Nanobody mutants against the Ig-like domain of a cytochrome c-type biogenesis protein H

A serine on an exposed strand, its backbone open to hydrogen bonding, is the landmark of this binding site. It belongs to a bacterial cytochrome c-type biogenesis protein H Ig-like domain-containing protein, and the binder is a nanobody. All structures and changes in binding described here come from computation, not from measurement.

Target sequence: MKKVLAFLTLFIFSCQPVPKNVPIEKYRNQFIKGVVDVSAELKSKIPNGDHFLIISVRDLENPMPVAVLRVKNPKFPYNFKITGKNKIDNSRIMEGDVILTARVSRSPMAEAQKGDLLGSLQTKVGTQNNNILINAEVK

Starting nanobody: QLQLVESGGGLVQAGGSMRLSCAASGSVIDIWSGWHRQAPGKQRELVAAISSGGTNYDDSVKGRFTISRDNTKNTVYLQMNSLKVEDTAVYYCARLTVTRDIGFYWGQGTQVTVSS

Structure prediction before any mutation:
């Protein structure tokens, strides 16, 4: 008996496409809708050249995002919709209380850079009319 | 590495007030800050949070607790009024912050004991 095969099989378990006992309403409710805007004080700091809006969804305890939406050259106020297609791991249900971060950056990458503009909002998955105000700058 | 230091805990009589503080060891931009608590034999629970979108409170503390932030001191506060025996717990500060990257940090906890 080769125990190594058992360990390899177990560690891919998180990639299952659909949990059998999850109510179908949780799949239909895997969305977040809202608007991102930039504070008057920071509008002049929006980059003139190519830039990105990165909206990340995190649960309240995990530093890794569960979902990310990237937009090139957004216009503000920006209407956004995050769905299950934005999930980093498609086998998991996006649900419950989350922290949204909105970042304006010259880089599409996840890491924040000096000069990036930031806003946040605590909300629940399956809601709309979520207003995120970008009102901070990475120094 | 960024460190969070809670202070302000201790013993207080029911009906009393207490303010907890959570100071960061360096200059940070908070994306989200929260206070959790864990009572003996219970799971840790979020009681109050603050972000650019405003504040959120657990129903059990609404109207009694107030979360706030002083950016000049890099400190998050929890003002606790009308304390009850069931508020007895270890209180933990948690902060989602930017230093060189976005990181989630926890304090070591401070004991709050409410006596009848």
């Amino acid at each position: 008996m080769k125990k190594v095969l058992a360990f390899l099989t177990l560690f891919i378990f998180s990639c299952q496409p659909v949990p059998k006992n999850v109510p179908i309403e949780k799949y239909r409710n895997q969305f977040i809708k809202g608007v991102v805007d930039v504070s008057a004080e920071l509008k002049s700091k929006i980059p003139n050249g190519d830039h990105f809006l990165i909206i990340s969804v995190r649960d309240l305890e995990n530093p890794m995002p569960v979902a990310v939406l990237r937009v090139k050259n957004p216009k503000f106020p920006y209407n956004f919709k995050i769905t299950g297609k934005n999930k980093i791991d498609n086998s998991r249900i996006m649900e419950g209380d989350v922290i949204l971060t909105a970042r304006v950056s010259r880089s599409p990458m996840a890491e924040a850079q000096k000069g990036d503009l930031l806003g946040s909002l605590q909300t629940k998955v399956g809601t709309q009319n979520n207003n995120i105000l970008i009102n901070a700058e990475v120094k | 590495q960024l460190q969070l230091v809670e202070s302000g805990g201790g013993l207080v009589q029911a009906g009393g007030s207490m303010r907890l503080s959570c100071a960061a060891s360096g200059s940070v931009i908070d994306i989200w800050s929260g206070w959790h608590r864990q009572a003996p034999g219970k799971q840790r629970e979020l009681v109050a949070a603050i972000s650019s979108g405003g504040t959120n409170y657990d129903d059990s503390v609404k109207g009694r607790f107030t979360i706030s932030r002083d950016n000049t001191k890099n400190t998050v506060y929890l003002q606790m009024n009308s304390l009850k025996v069931e508020d007895t717990a270890v209180y933990y500060c948690a902060r989602l912050t930017v230093t060189r990257d976005i990181g989630f940090y926890w304090g070591q906890g401070t004991q709050v004991t409410v006596s009848s």

Numbering runs sequentially along each chain and follows no antibody scheme. At the start, the binder's CDR1 and CDR2 loops meet that serine, S120, while CDR3 reaches the target loop from L60 to P63. Each mutant is made from, and compared with, the template, meaning the best design so far.

What does G53S, in CDR2, do to the starting design?

Prediction: The mutant is predicted to bind better and becomes the template. Glycine only grazes target S120 and L121. Serine packs against L121, pairs its backbone with that of S120, and hydrogen-bonds to the backbone of target S120, N131 and L133. A small hydroxyl side chain seems well suited to these exposed peptide groups.

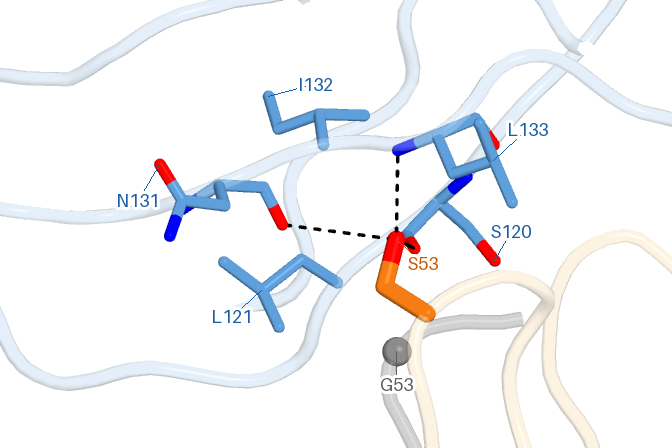
G53S, with the old residue in gray, the new in orange, and target S120, L121, N131 and L133 in blue. Throughout, dashed lines are the polar contacts of just the one model drawn; the text follows the consensus of the predictions, so the two can differ.

How does I31F, an aromatic replacement in CDR1, fare?

Prediction: Predicted affinity decreases, and the template stays. Phenylalanine keeps isoleucine's contacts with target T101, L118 and S120 and adds G119. However, binder S52 loses target G119, binder S53 its bond to N131, and binder V98 its contact with V138. The ring may fit at its neighbors' expense.

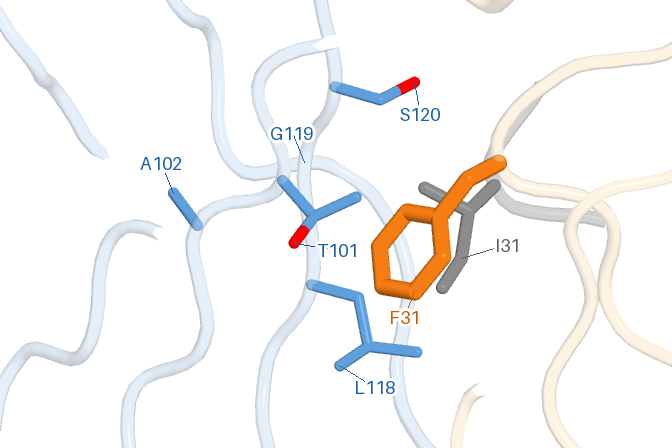
I31F beside target T101, L118, G119 and S120.

What follows from pairing I29V in CDR1 with R100K in CDR3?

Prediction: This is a better predicted binder, so both mutations are kept. Position 29 gives up packing on target V138 and only brushes L118, A136 and E137. Position 100 hardly reaches target A112 with either side chain. These contacts do not explain the gain, and neither mutation can be credited alone.

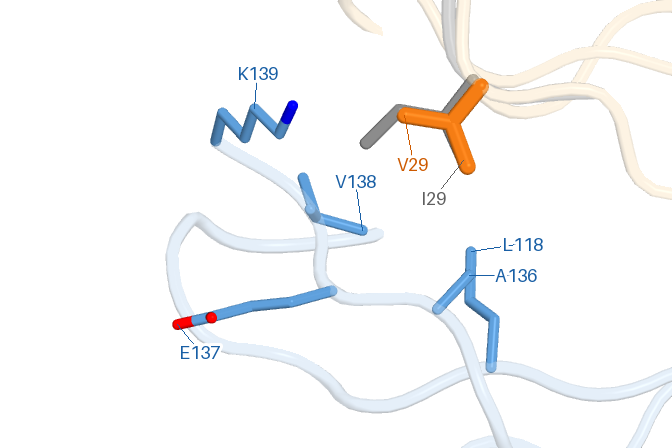
I29V near target L118, A136, E137 and V138.

With V29 and K100 in place, what does I31F do?

Prediction: It is predicted to bind far worse and is dropped. The ring adds target L118 and G119 to the contacts with T101 and S120, and binder V29 gains L118, but framework W106 loses target E61. That distant loss may matter, though it does not clearly account for so large a decline.

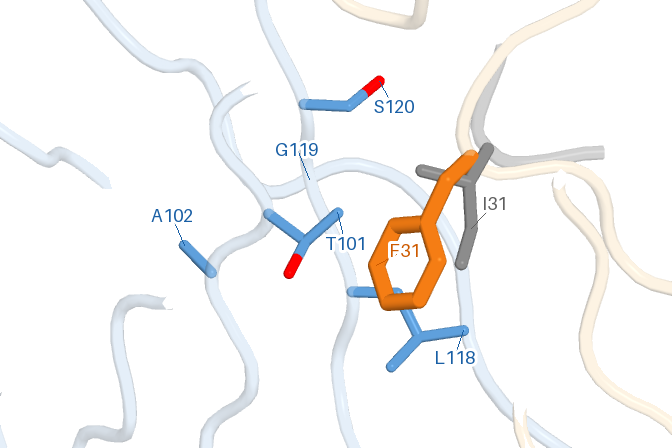
I31F in the V29 and K100 background, with target T101, L118, G119 and S120.

What if CDR1 takes I31Q and W32Y together?

Prediction: Predicted affinity decreases sharply, and neither is kept. Glutamine trades packing on target T101 and S120 for L118 and a hydrogen bond to the G119 backbone. Tyrosine rests on target I99 and Q122 but lacks tryptophan's hydrogen bond to Q122. Binder N56, L96 and W106 also lose contacts, suggesting a disturbance beyond CDR1.

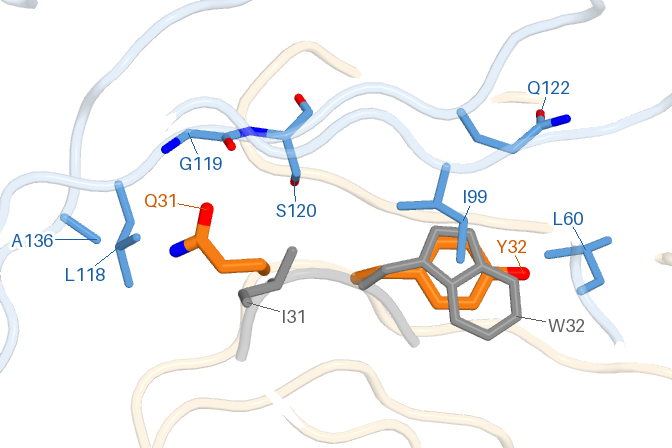
I31Q and W32Y with target I99, L118, G119, S120 and Q122.

How does S52Q, a longer polar side chain in CDR2, compare?

Prediction: The mutant is a far poorer predicted binder, so serine stays. S52 hydrogen-bonds to the backbone of target S120 and L133, whereas glutamine bonds to N135 instead. Binder S51 and S53 also lose their hold on S120. The extra length probably pushes CDR2 away from the strand.

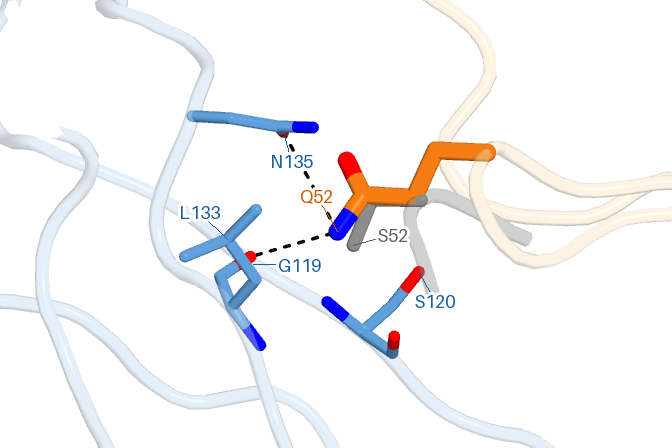
S52Q among target G119, S120, L133 and N135.

What happens when I31F is combined with S51T in CDR2?

Prediction: Predicted affinity increases, and both mutations enter the template. Serine at 51 simply packs on target S120, while threonine also bonds to its backbone and packs on L121. F31 again adds target L118 and G119, and binder V29 gains L118, but now W106 keeps its contact. Since I31F alone does far worse on the same template, S51T makes the difference, perhaps by steadying CDR2 with its extra methyl group. Whether T51 needs F31 is untested.

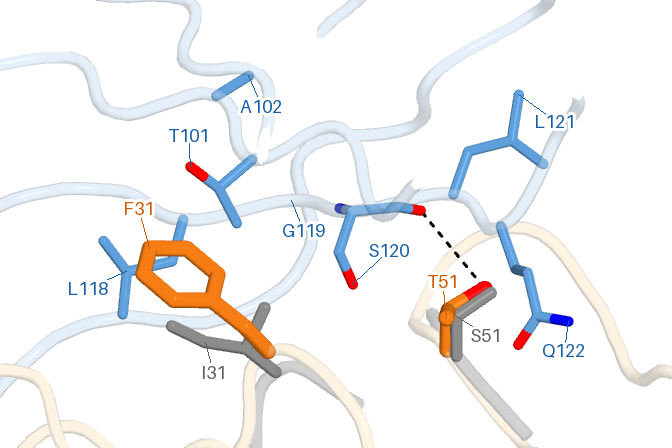
I31F and S51T along target T101 and L118 through Q122.

What comes of T51Q together with G103L in CDR3?

Prediction: The pair is predicted to bind far worse and is discarded. In the template, T51 grips target S120 and L121, and G103 lies just within reach of target P63. The mutant cannot be placed reliably, so its contacts are unknown. Either larger side chain might crowd the interface.

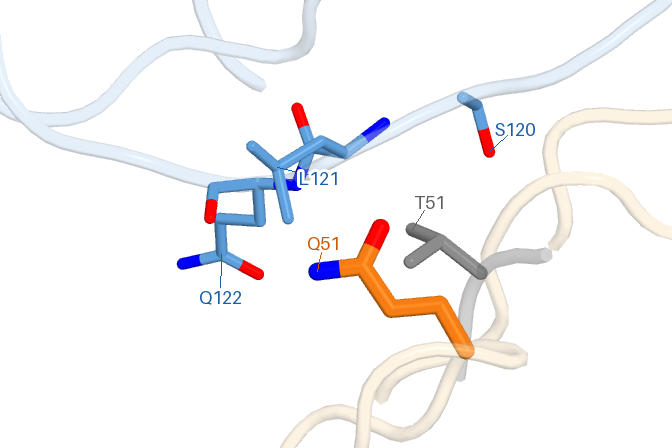
T51Q with target S120, L121 and Q122.

How does V29I fare alongside A49R in CDR2?

Prediction: A large decrease in predicted affinity leaves the template unchanged. Arginine packs on and bonds to target Q122, which alanine scarcely meets, while isoleucine loosens valine's contact with target L118. Binder W32 loses its bond to Q122, F31 its backbone bond to S120, and R44 its salt bridge to target E61. Arginine may be competing with W32 for Q122.

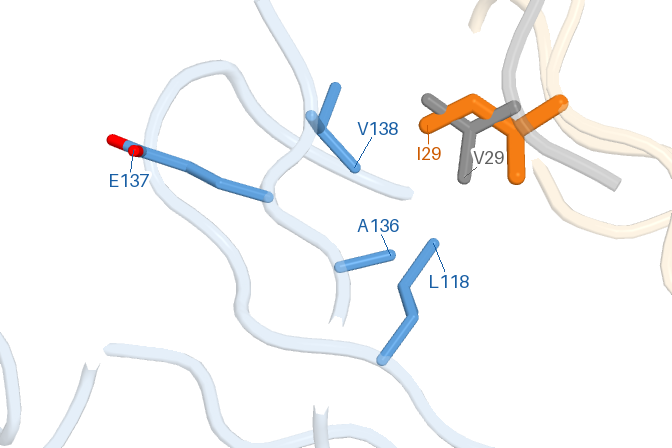
V29I in the double mutant, near target L118, A136, E137 and V138.

What is the effect of S52I with L96Y in CDR3?

Prediction: This much poorer predicted binder is set aside, and it yields no dependable model of the complex. Isoleucine lacks the hydroxyl that S52 offers the target backbone at S120 and L133. Tyrosine adds bulk where L96 sits against target R58 and I99. Either could be responsible.

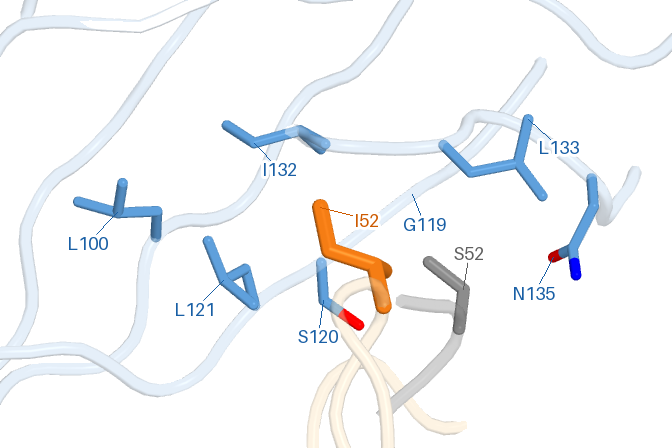
S52I laid onto the template's pose, with target G119, S120, L121 and L133.

Suppose F31M is paired with F104Y in CDR3. What results?

Prediction: The mutant is predicted to bind much worse, and both phenylalanines stay. F31 covers target T101 and L118 through S120, while F104 lies against target I99 and L60 through P63. The mutant's placement is uncertain, so a flexible methionine and a poorly accommodated tyrosine hydroxyl are only possible causes.

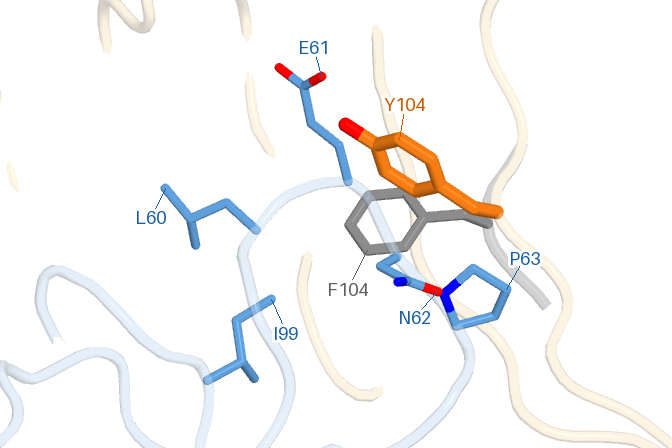
F104Y laid onto the template's pose, with target L60 through P63 and I99.

What do L96M and I102A, both in CDR3, bring?

Prediction: They make a poorer predicted binder and are not retained. Methionine keeps leucine's contacts with target R58 and I99 and adds P63. Alanine loses isoleucine's faint contacts with target R58, P63 and A110. Elsewhere, binder V29, R44 and F104 lose target L118, E61 and N62 respectively, which may outweigh the added packing.

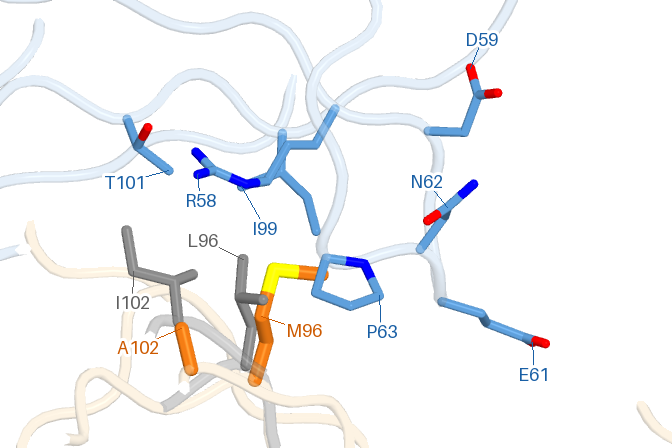
L96M and I102A with target R58, E61, N62, P63 and I99.

How does the template respond to V29N and A49L?

Prediction: Predicted affinity decreases greatly, so neither carries forward. No trustworthy arrangement emerges to explain why. Asparagine puts a polar amide where valine packs on target L118, and leucine adds bulk near target Q122, both plausible costs.

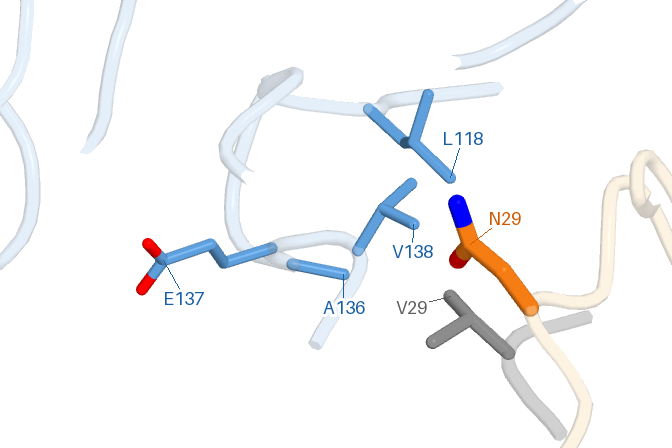
V29N laid onto the template's pose, near target L118, A136, E137 and V138.

What does F104L do on its own?

Prediction: It is predicted to bind far worse, and F104 remains. The ring spans target L60 through P63 and I99, but leucine merely skims N62 and P63. Framework R44 and W106 both lose target E61. Hydrophobicity alone appears insufficient, and the broad ring probably helps seat this loop against the framework.

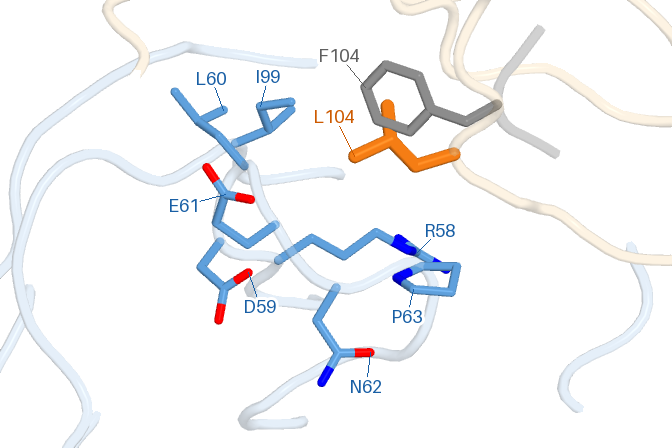
F104L facing target L60, E61, N62, P63 and I99.

What does V29I do on its own?

Prediction: The mutant is a better predicted binder and becomes the template. Valine packs only on target L118, whereas isoleucine, one carbon larger, also reaches A136 and V138 and seems to fill this nonpolar patch more fully. This points to A49R as the liability in the earlier pairing.

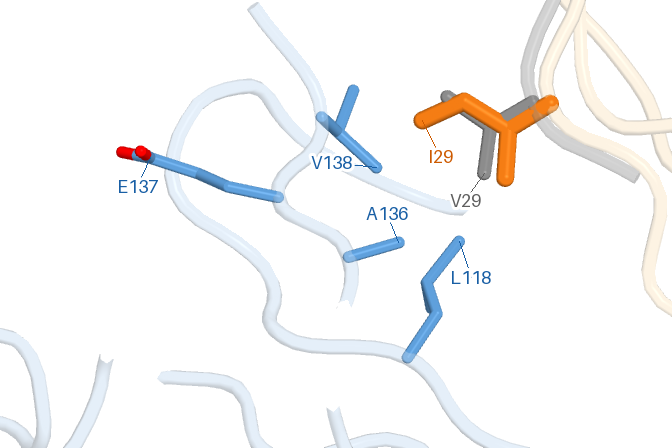
V29I alone, with target L118, A136, E137 and V138.

This mutant is the best design overall and is predicted to bind far better than the start. It carries I31F, S51T, G53S and R100K, with position 29 back at isoleucine.

Final sequence: QLQLVESGGGLVQAGGSMRLSCAASGSVIDFWSGWHRQAPGKQRELVAAITSSGTNYDDSVKGRFTISRDNTKNTVYLQMNSLKVEDTAVYYCARLTVTKDIGFYWGQGTQVTVSS

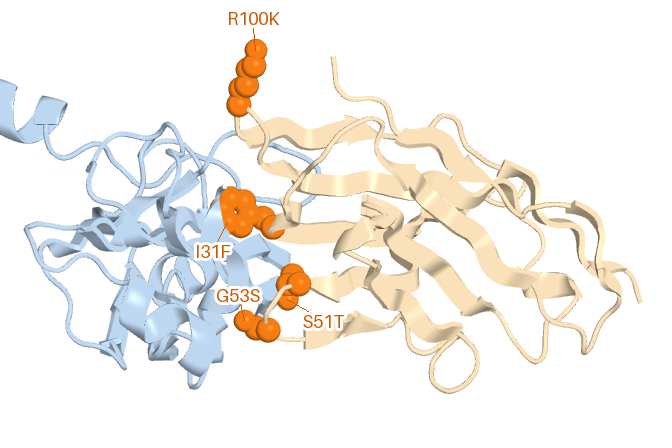
The final complex, with the target in pale blue, the binder in pale orange, and side chains that differ from the start as orange spheres.

Against this target, the predictions favor small hydroxyl side chains at binder positions 51 to 53, where threonine and two serines bond to the target backbone at S120 and L133. Beside them, they favor nonpolar cover for target L118 from binder I29, V98 and F31, although F31 appears in an improvement only with T51 present. Binder W32 and L96 rest on target I99, with W32 also bonding to Q122. At the target loop, phenylalanine is preferred at 104, while framework H36, R44 and W106 engage target E61.

The predictions disfavor lengthening S52 or shrinking F104. Less certainly, since these mutations come in pairs, they also disfavor bulk at 49, glutamine at 51, polar amides at 29 or 31, and replacing W32 or L96. A new contact is seldom expected to help if it costs the backbone bonds to target S120 or the hold on E61.